Biochemist: The target is a nuclear transport factor 2 family protein from Cytophagales: MSTLEEIQLVEQRLREAMLGSNIEELDALLSDELLVTGPDGKLVGKADDLAAHRTGIVRIESMVPQETIIKILPETAVVFALMAMQGFIQDQAFAGLYRYTRVWSRQTGNWQIVAAHISPAT

The starting design is a 70-residue minibinder: SPPPTPEQARRLRQAARFLRRFERQLRRLDREAAENGEAGTEAARRRRAELVAAFEFYFHLMFGDLFRDQ

Modelled complex:
């Protein structure tokens, strides 16, 4: 399996884990050292991300990739994904286009996300 | 500054509801910690910090453009 195909598979696993709020899968796909830059410029970590799913604050009902660019580097991949998403945050409906940047690393032997950024695309 | 458009006004009302709901969730979390004898523990503080972090992240994701400098 090519590195590109491996990244496509873990990206699909991530989407499925987010859609299902699957804590065990998210725990496996996220590095313990993960930092996510939010749209306000603040950094959140893995524990914060898992807590949002565990508590039900975020419930994603649909994630449809619109554009995906995957750049393969040694032991690393950078993904730029434009996502059409809808669901609920604090039981309030949301829908929109969001730009993700995710950095995947294989340094631990498995692909895990070590850095990410999300912002509204519009 | 100009008054908000109808769409901006609608989104500001949504943001206000989001804030009120967050405040209620915090009060509930604090009450549950007190009822369970956990008020002031490290575990209770951690759960509260996680709720605050999630709120700040998603509030800015949904409504951050309303508060950008114009």
């Amino acid at each position: 399996m090519s590195t590109l195909e491996e990244i496509q598979l873990v990206e699909q696993r991530l989407r499925e884990a987010m859609l299902g709020s699957n804590i065990e899968e998210l725990d496996a796909l996220l590095s313990d050292e993960l930092l996510v830059t939010g749209p306000d410029g603040k950094l959140v970590g893995k524990a914060d991300d898992l807590a949002a799913h565990r508590t039900g604050i975020v419930r994603i009902e649909s994630m449809v990739p619109q554009e995906t660019i995957i750049k393969i580097l040694p032991e690393t991949a950078v993904v730029f994904a434009l996502m059409a998403m809808q669901g609920f945050i604090q039981d309030q409906a949301f829908a929109g286009l969001y730009r993700y940047t995710r950095v995947w690393s294989r340094q631990t032997g498995n692909w895990q996300i070590v850095a990410a950024h999300i912002s509204p695309a519009t | 500054s100009p008054p908000p458009t109808p769409e901006q006004a609608r989104r500001l009302r949504q943001a206000a509801r989001f804030l009120r709901r967050f405040e209620r969730q915090l009060r509930r979390l604090d009450r549950e910690a007190a009822e369970n004898g956990e008020a002031g523990t490290e575990a209770a503080r951690r759960r509260r910090a996680e709720l605050v972090a999630a709120f700040e992240f998603y509030f800015h994701l949904m409504f951050g453009d309303l508060f950008r400098d114009q």

How does it sit on the target?

Structural biologist: All the structures and binding effects here are computed predictions rather than measurements. The binder uses two helices. On the first, Phe18, Arg21 and Gln25 meet the target loop spanning Ile89 to Asp91. On the second, Phe57 and Leu61 lie against the target's strands, Tyr58 and Met62 touch its loops, and Glu50 and Glu56 form salt bridges with its Arg54 and Lys42.

Biochemist: The first round changes the binder's leucine 51 to valine and alanine 54 to leucine. What happens?

Structural biologist: Affinity is expected to stay about the same, so the starting design remains. Both positions lose target Ile57, while binder Leu54 keeps target Ala52 and binder Tyr58 now reaches it too. The gains and losses may offset each other.

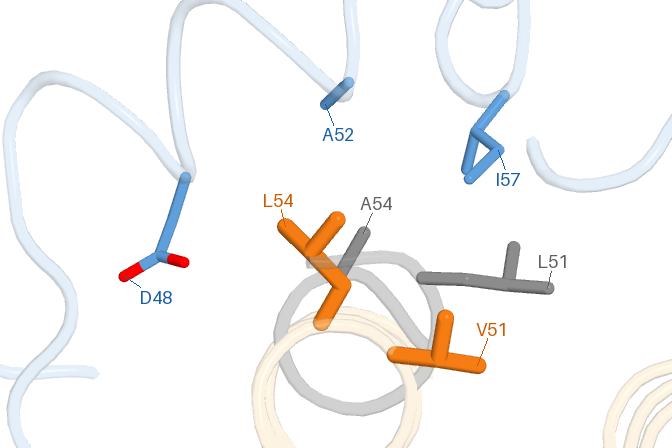
Leucine 51 to valine and alanine 54 to leucine, with old side chains gray, new ones orange, and target Asp48, Ala52 and Ile57 blue. Dashes in these pictures mark polar contacts in a single prediction; the text goes by what most predictions agree on, which may be fewer bonds.

Biochemist: What about tyrosine 58 to leucine?

Structural biologist: That is expected to reduce affinity. The tyrosine rests against target Val58 and Ile89, and with leucine the binder cannot be placed reliably. A smaller side chain may fail to span those two loops.

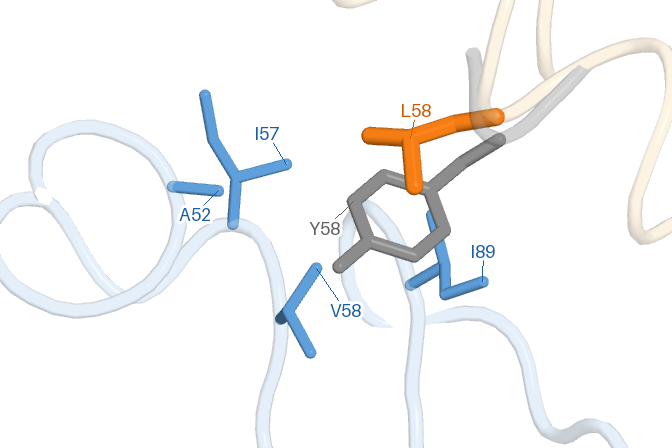
Tyrosine 58 to leucine, near target Ile57, Val58 and Ile89.

Biochemist: And phenylalanine 22 to aspartate with phenylalanine 57 to valine?

Structural biologist: The pair is expected to reduce affinity sharply, and the binder's position becomes uncertain. Binder Phe22 only grazes target Gln90, whereas Phe57 nestles among target Val36, Gly38, Pro39, Val44 and Ile118. Losing that packing is the likelier cause, though this round cannot separate the mutations.

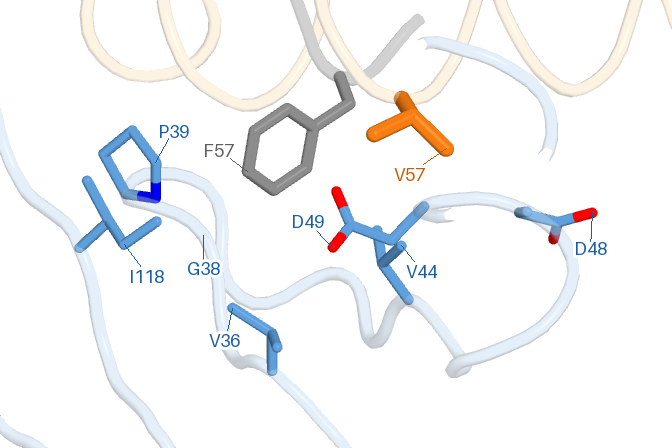
Phenylalanine 57 to valine, near target Val36, Val44 and Ile118.

Biochemist: How does histidine 60 to phenylalanine fare?

Structural biologist: Predicted affinity hardly moves, so histidine stays. The new ring keeps target Asp40 and adds Pro39, apparently to little benefit.

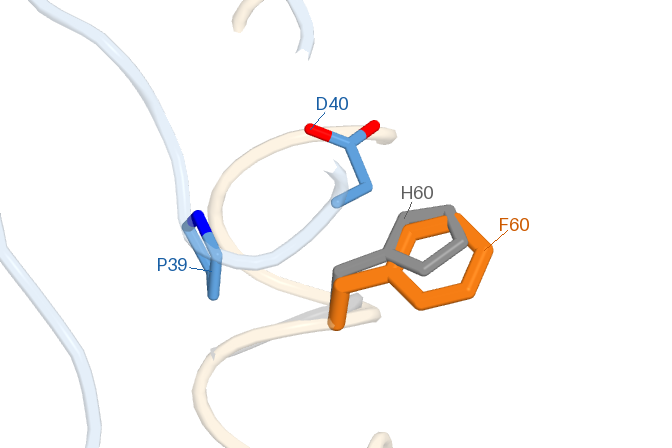
Histidine 60 to phenylalanine, beside target Pro39 and Asp40.

Biochemist: And glutamine 14 to asparagine, on the first helix?

Structural biologist: It is expected to leave affinity much as it is, and is not kept. A glancing contact with target Gln92 becomes a backbone hydrogen bond, and binder Phe18 gains backbone bonds to that loop. However, binder Gln25 loses its hydrogen bond to target Gln90, and binder Ala54 leaves target Ile57.

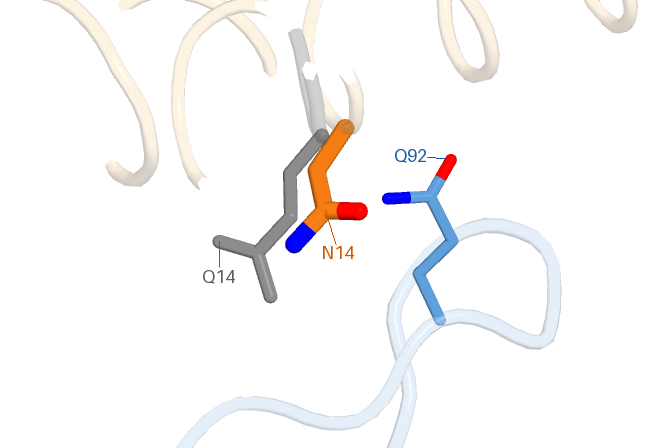
Glutamine 14 to asparagine, beside target Gln92.

Biochemist: What comes of phenylalanine 18 to lysine with histidine 60 to tyrosine?

Structural biologist: Together they are expected to reduce affinity greatly. Originally, Phe18 covers target Ile89 and Gln90, and His60 meets target Asp40; afterward, no dependable arrangement emerges. Since position 60 tolerates phenylalanine, I suspect the charged lysine beside nonpolar Ile89, but neither mutation is isolated.

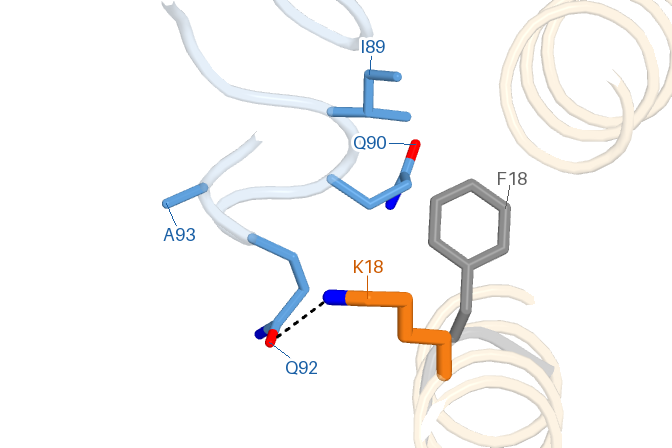
Phenylalanine 18 to lysine, near target Ile89, Gln90 and Gln92.

Biochemist: What about methionine 62 to leucine?

Structural biologist: This is expected to enhance affinity, and it becomes the best design so far. Leucine keeps target Ile89 and also reaches Phe94, although binder Gln25 loses its hydrogen bond to target Gln90. The branched, less flexible side chain may fit this hydrophobic patch more snugly.

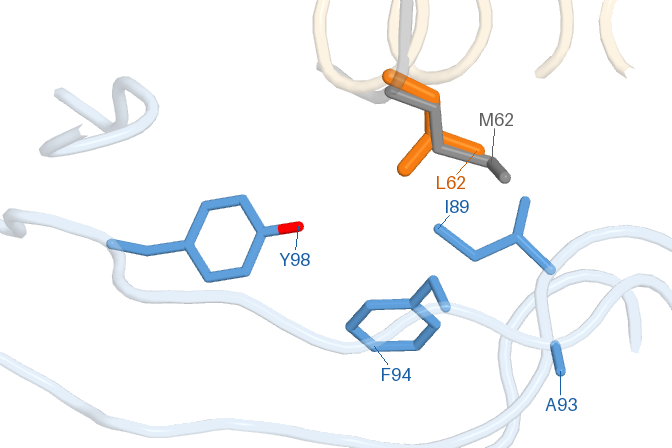
Methionine 62 to leucine, near target Ile89 and Phe94.

Biochemist: With Leu62 in place, what does alanine 53 to asparagine do?

Structural biologist: It is expected to enhance affinity further, and is carried forward. Alanine simply rests against target Asp48. Asparagine preserves that contact and adds a hydrogen bond, plausibly helping because its amide is a good donor for an acidic neighbor.

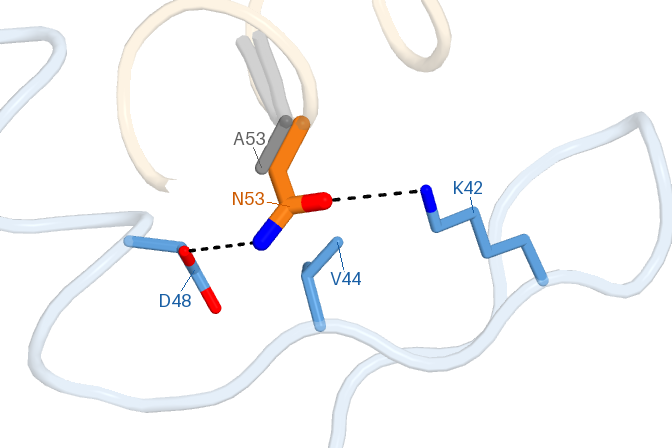
Alanine 53 to asparagine, near target Lys42, Val44 and Asp48.

Biochemist: And leucine 61 to valine?

Structural biologist: Valine is expected to reduce affinity, so leucine stays. It retains target Pro39 and Tyr98 but loses Ile118 and Ser119, probably because it is too short to reach their strand.

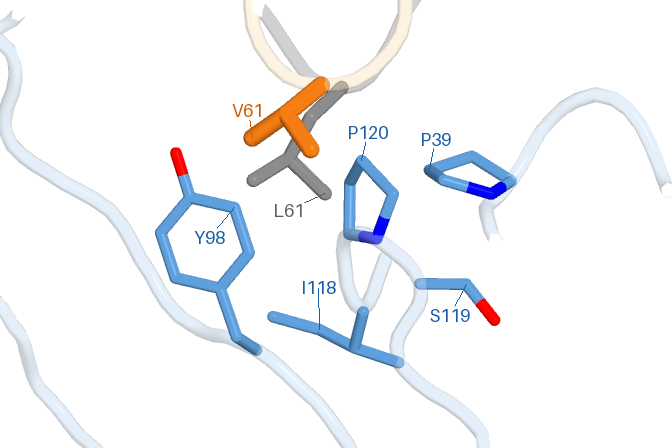
Leucine 61 to valine, near target Pro39, Tyr98, Ile118 and Ser119.

Biochemist: How about arginine 17 to serine?

Structural biologist: No real change in affinity is expected, and arginine remains. Serine gives up the packing against target Gln92, while binder Gln14 switches from hydrogen bonding with that residue to leaning on it. The arginine contact seems dispensable.

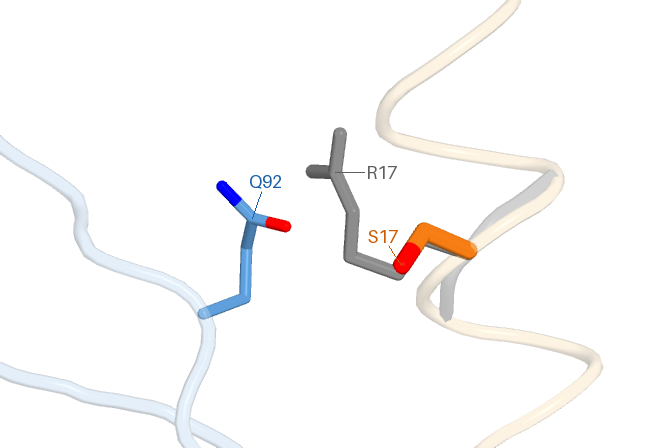
Arginine 17 to serine, beside target Gln92.

Biochemist: What happens with phenylalanine 55 to alanine and histidine 60 to glycine?

Structural biologist: They are expected to enhance affinity greatly, and both join the best design so far. Phe55 has no lasting target contact, and alanine just brushes target Ile57. His60 lies against target Asp40, while glycine only skims it and Pro39. Elsewhere, binder Arg21 regains a salt bridge to target Asp91 and binder Gln25 a hydrogen bond to target Gln90, though some packing is lost. Removing bulk may let the helices settle better, but the contacts do not explain so large a gain, and neither mutation can be credited alone.

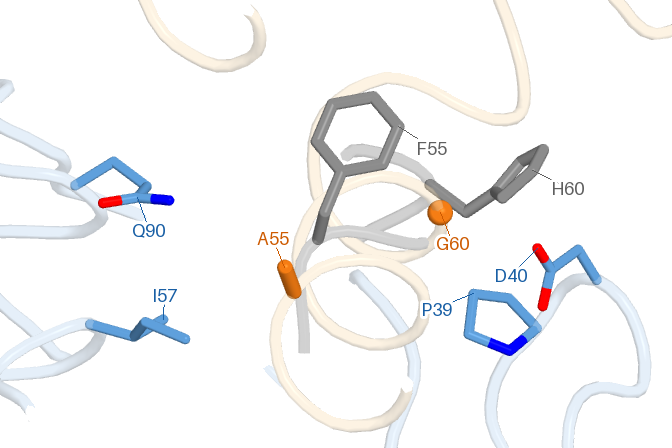
Phenylalanine 55 to alanine and histidine 60 to glycine, with target Pro39, Asp40 and Ile57.

Biochemist: On that design, what about arginine 21 to glutamate?

Structural biologist: Affinity is expected to hold roughly steady, and the mutation is not adopted. Glutamate still touches target Gln90 but replaces the salt bridge to Asp91 with a nearby like charge. That pairing seems to matter little, perhaps because water screens it.

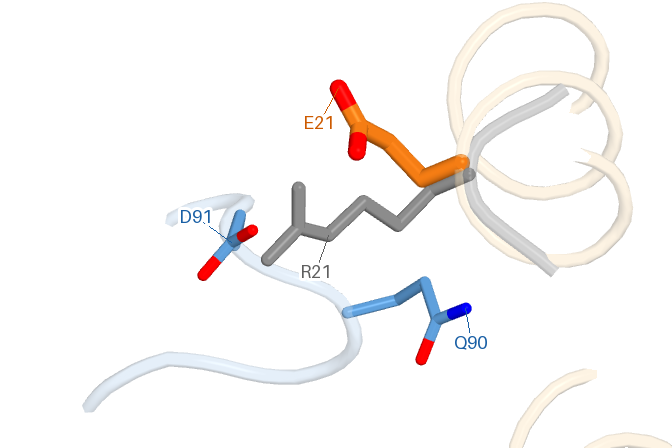
Arginine 21 to glutamate, beside target Gln90 and Asp91.

Biochemist: And alanine 55 to threonine with phenylalanine 57 to glutamine?

Structural biologist: This combination is expected to reduce affinity severely. Beforehand, Ala55 lightly touches target Ile57, while Phe57 covers target Val36, Thr37, Gly38, Val44 and Ile118. The mutant has no trustworthy placement. A polar amide probably suits that largely nonpolar surface poorly, although threonine could contribute.

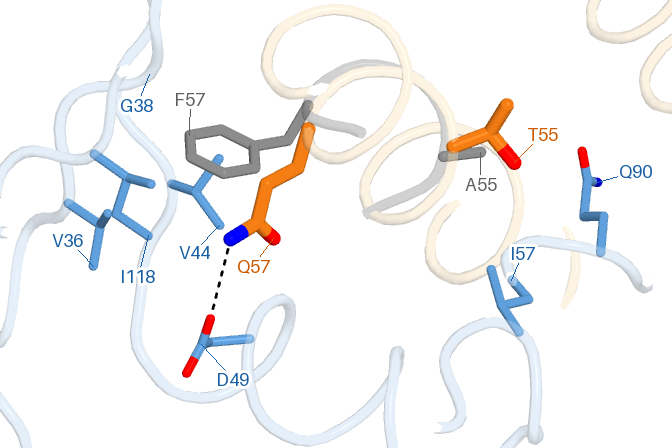
Alanine 55 to threonine and phenylalanine 57 to glutamine, with target Val36, Val44, Ile57 and Ile118.

Biochemist: What of glutamine 25 to leucine with arginine 68 to tyrosine?

Structural biologist: They are expected to reduce affinity. Leucine gains packing against target Ile57 but cannot make glutamine's hydrogen bonds to target Gln90 and the Thr55 backbone. Binder position 68, in a loop, scarcely meets the target either way. The lost bonds are a plausible cause, though the two effects are not separated.

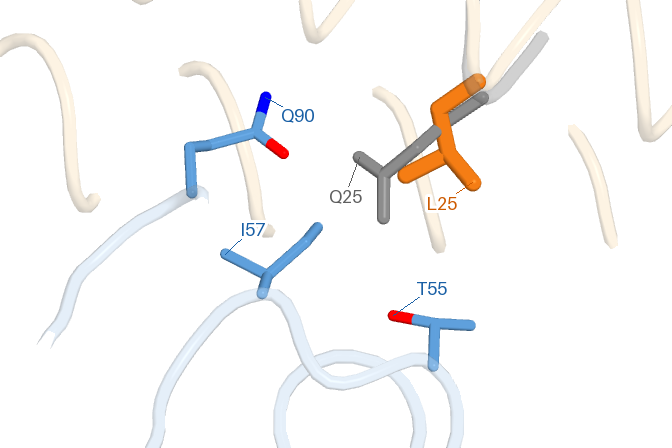
Glutamine 25 to leucine, near target Thr55, Ile57 and Gln90.

Biochemist: How does phenylalanine 57 to glutamate fare by itself?

Structural biologist: It is expected to reduce affinity drastically. Without the ring against target Val36, Val44 and Ile118, the modelled complex is again unreliable. Burying a charge there would be costly, and the valine and glutamine rounds also fit a need for a large hydrophobic side chain.

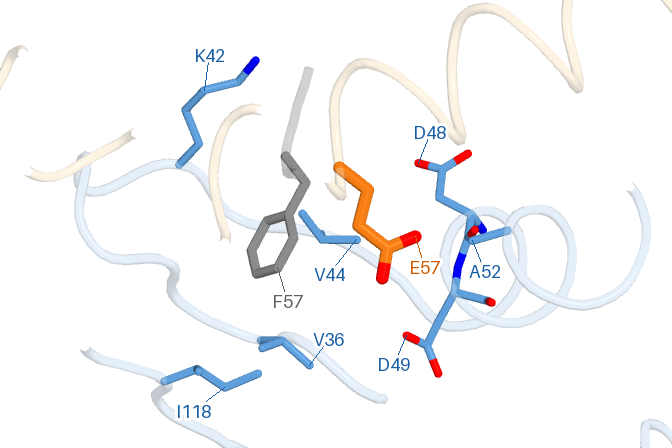
Phenylalanine 57 to glutamate, near target Val36, Val44, Asp49 and Ile118.

Biochemist: And leucine 61 to tyrosine?

Structural biologist: Tyrosine is expected to reduce affinity by a wide margin. It keeps target Pro39, Tyr98 and Ile118 and gains Ile89, but loses Ser119 and Pro120. Binder Phe57 also loses target Thr37. Taken with valine, this suggests a site selective for size and shape.

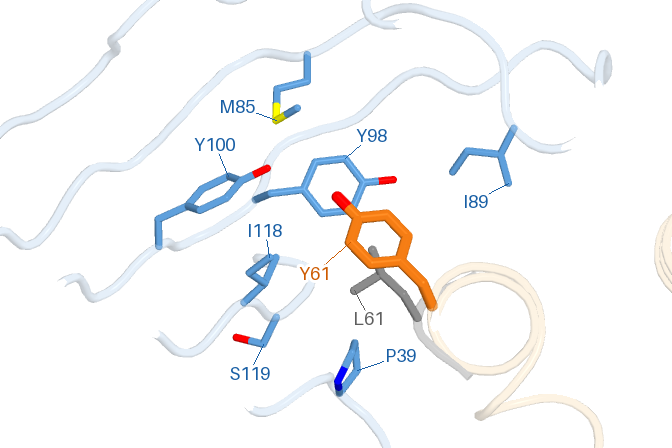
Leucine 61 to tyrosine, near target Pro39, Ile89, Tyr98 and Ile118.

Biochemist: What about phenylalanine 18 to histidine?

Structural biologist: That is expected to reduce affinity. Histidine retains target Ile89 and Gln90 and adds Gln92, but binder Gln14 loses its backbone hydrogen bond to that Gln92, and binder Tyr58 leaves target Ile57. As with lysine, a more polar side chain may be a poorer partner for Ile89.

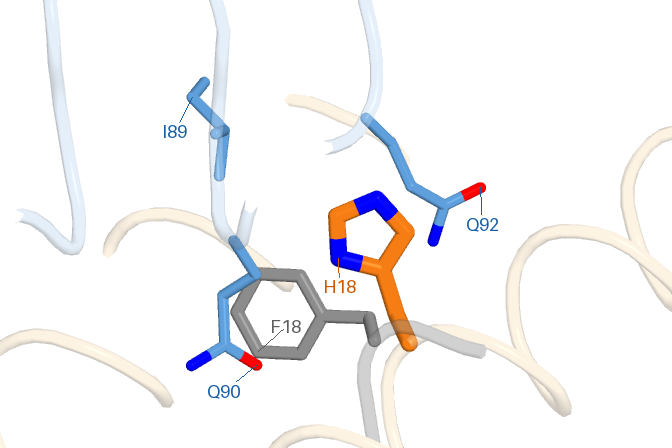
Phenylalanine 18 to histidine, beside target Ile89, Gln90 and Gln92.

Biochemist: Which design is best overall?

Structural biologist: The one combining alanine 53 to asparagine, phenylalanine 55 to alanine, histidine 60 to glycine and methionine 62 to leucine. Together these are expected to enhance affinity greatly over the start, and the interface is predicted with confidence.

Its sequence is: SPPPTPEQARRLRQAARFLRRFERQLRRLDREAAENGEAGTEAARRRRAELVNAAEFYFGLLFGDLFRDQ

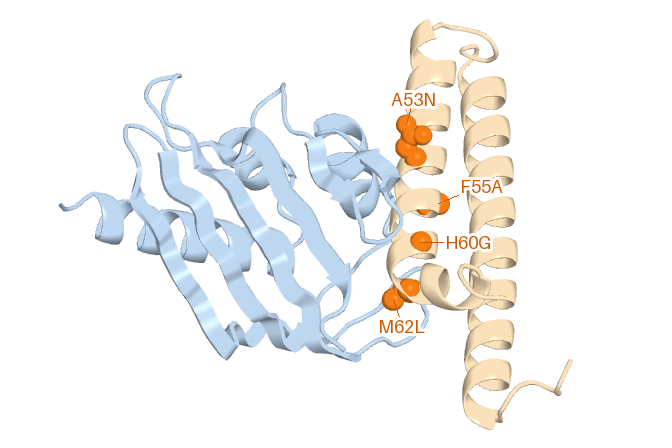
The whole final complex, with the target pale blue, the binder pale orange and side chains that differ from the start as orange spheres.

Biochemist: So what does this target want from a binder?

Structural biologist: The predictions favor a closely fitted hydrophobic core. That means phenylalanine at binder position 57 against the target's strands, and leucine at 61 beside target Pro39, Tyr98 and Ile118. Around target Ile89, they favor a nonpolar ring at binder position 18, tyrosine over leucine at 58, and leucine over methionine at 62.

At the edges, they favor hydrogen bonds from binder Asn53 to target Asp48 and probably from binder Gln25 to target Thr55 and Gln90. Small residues at binder positions 55 and 60 are favored as a pair, while 14, 17 and 21 tolerate the substitutions tried. The predictions argue against polar or charged replacements at 18 and 57, shrinking 57 or 58, and either shortening or enlarging Leu61.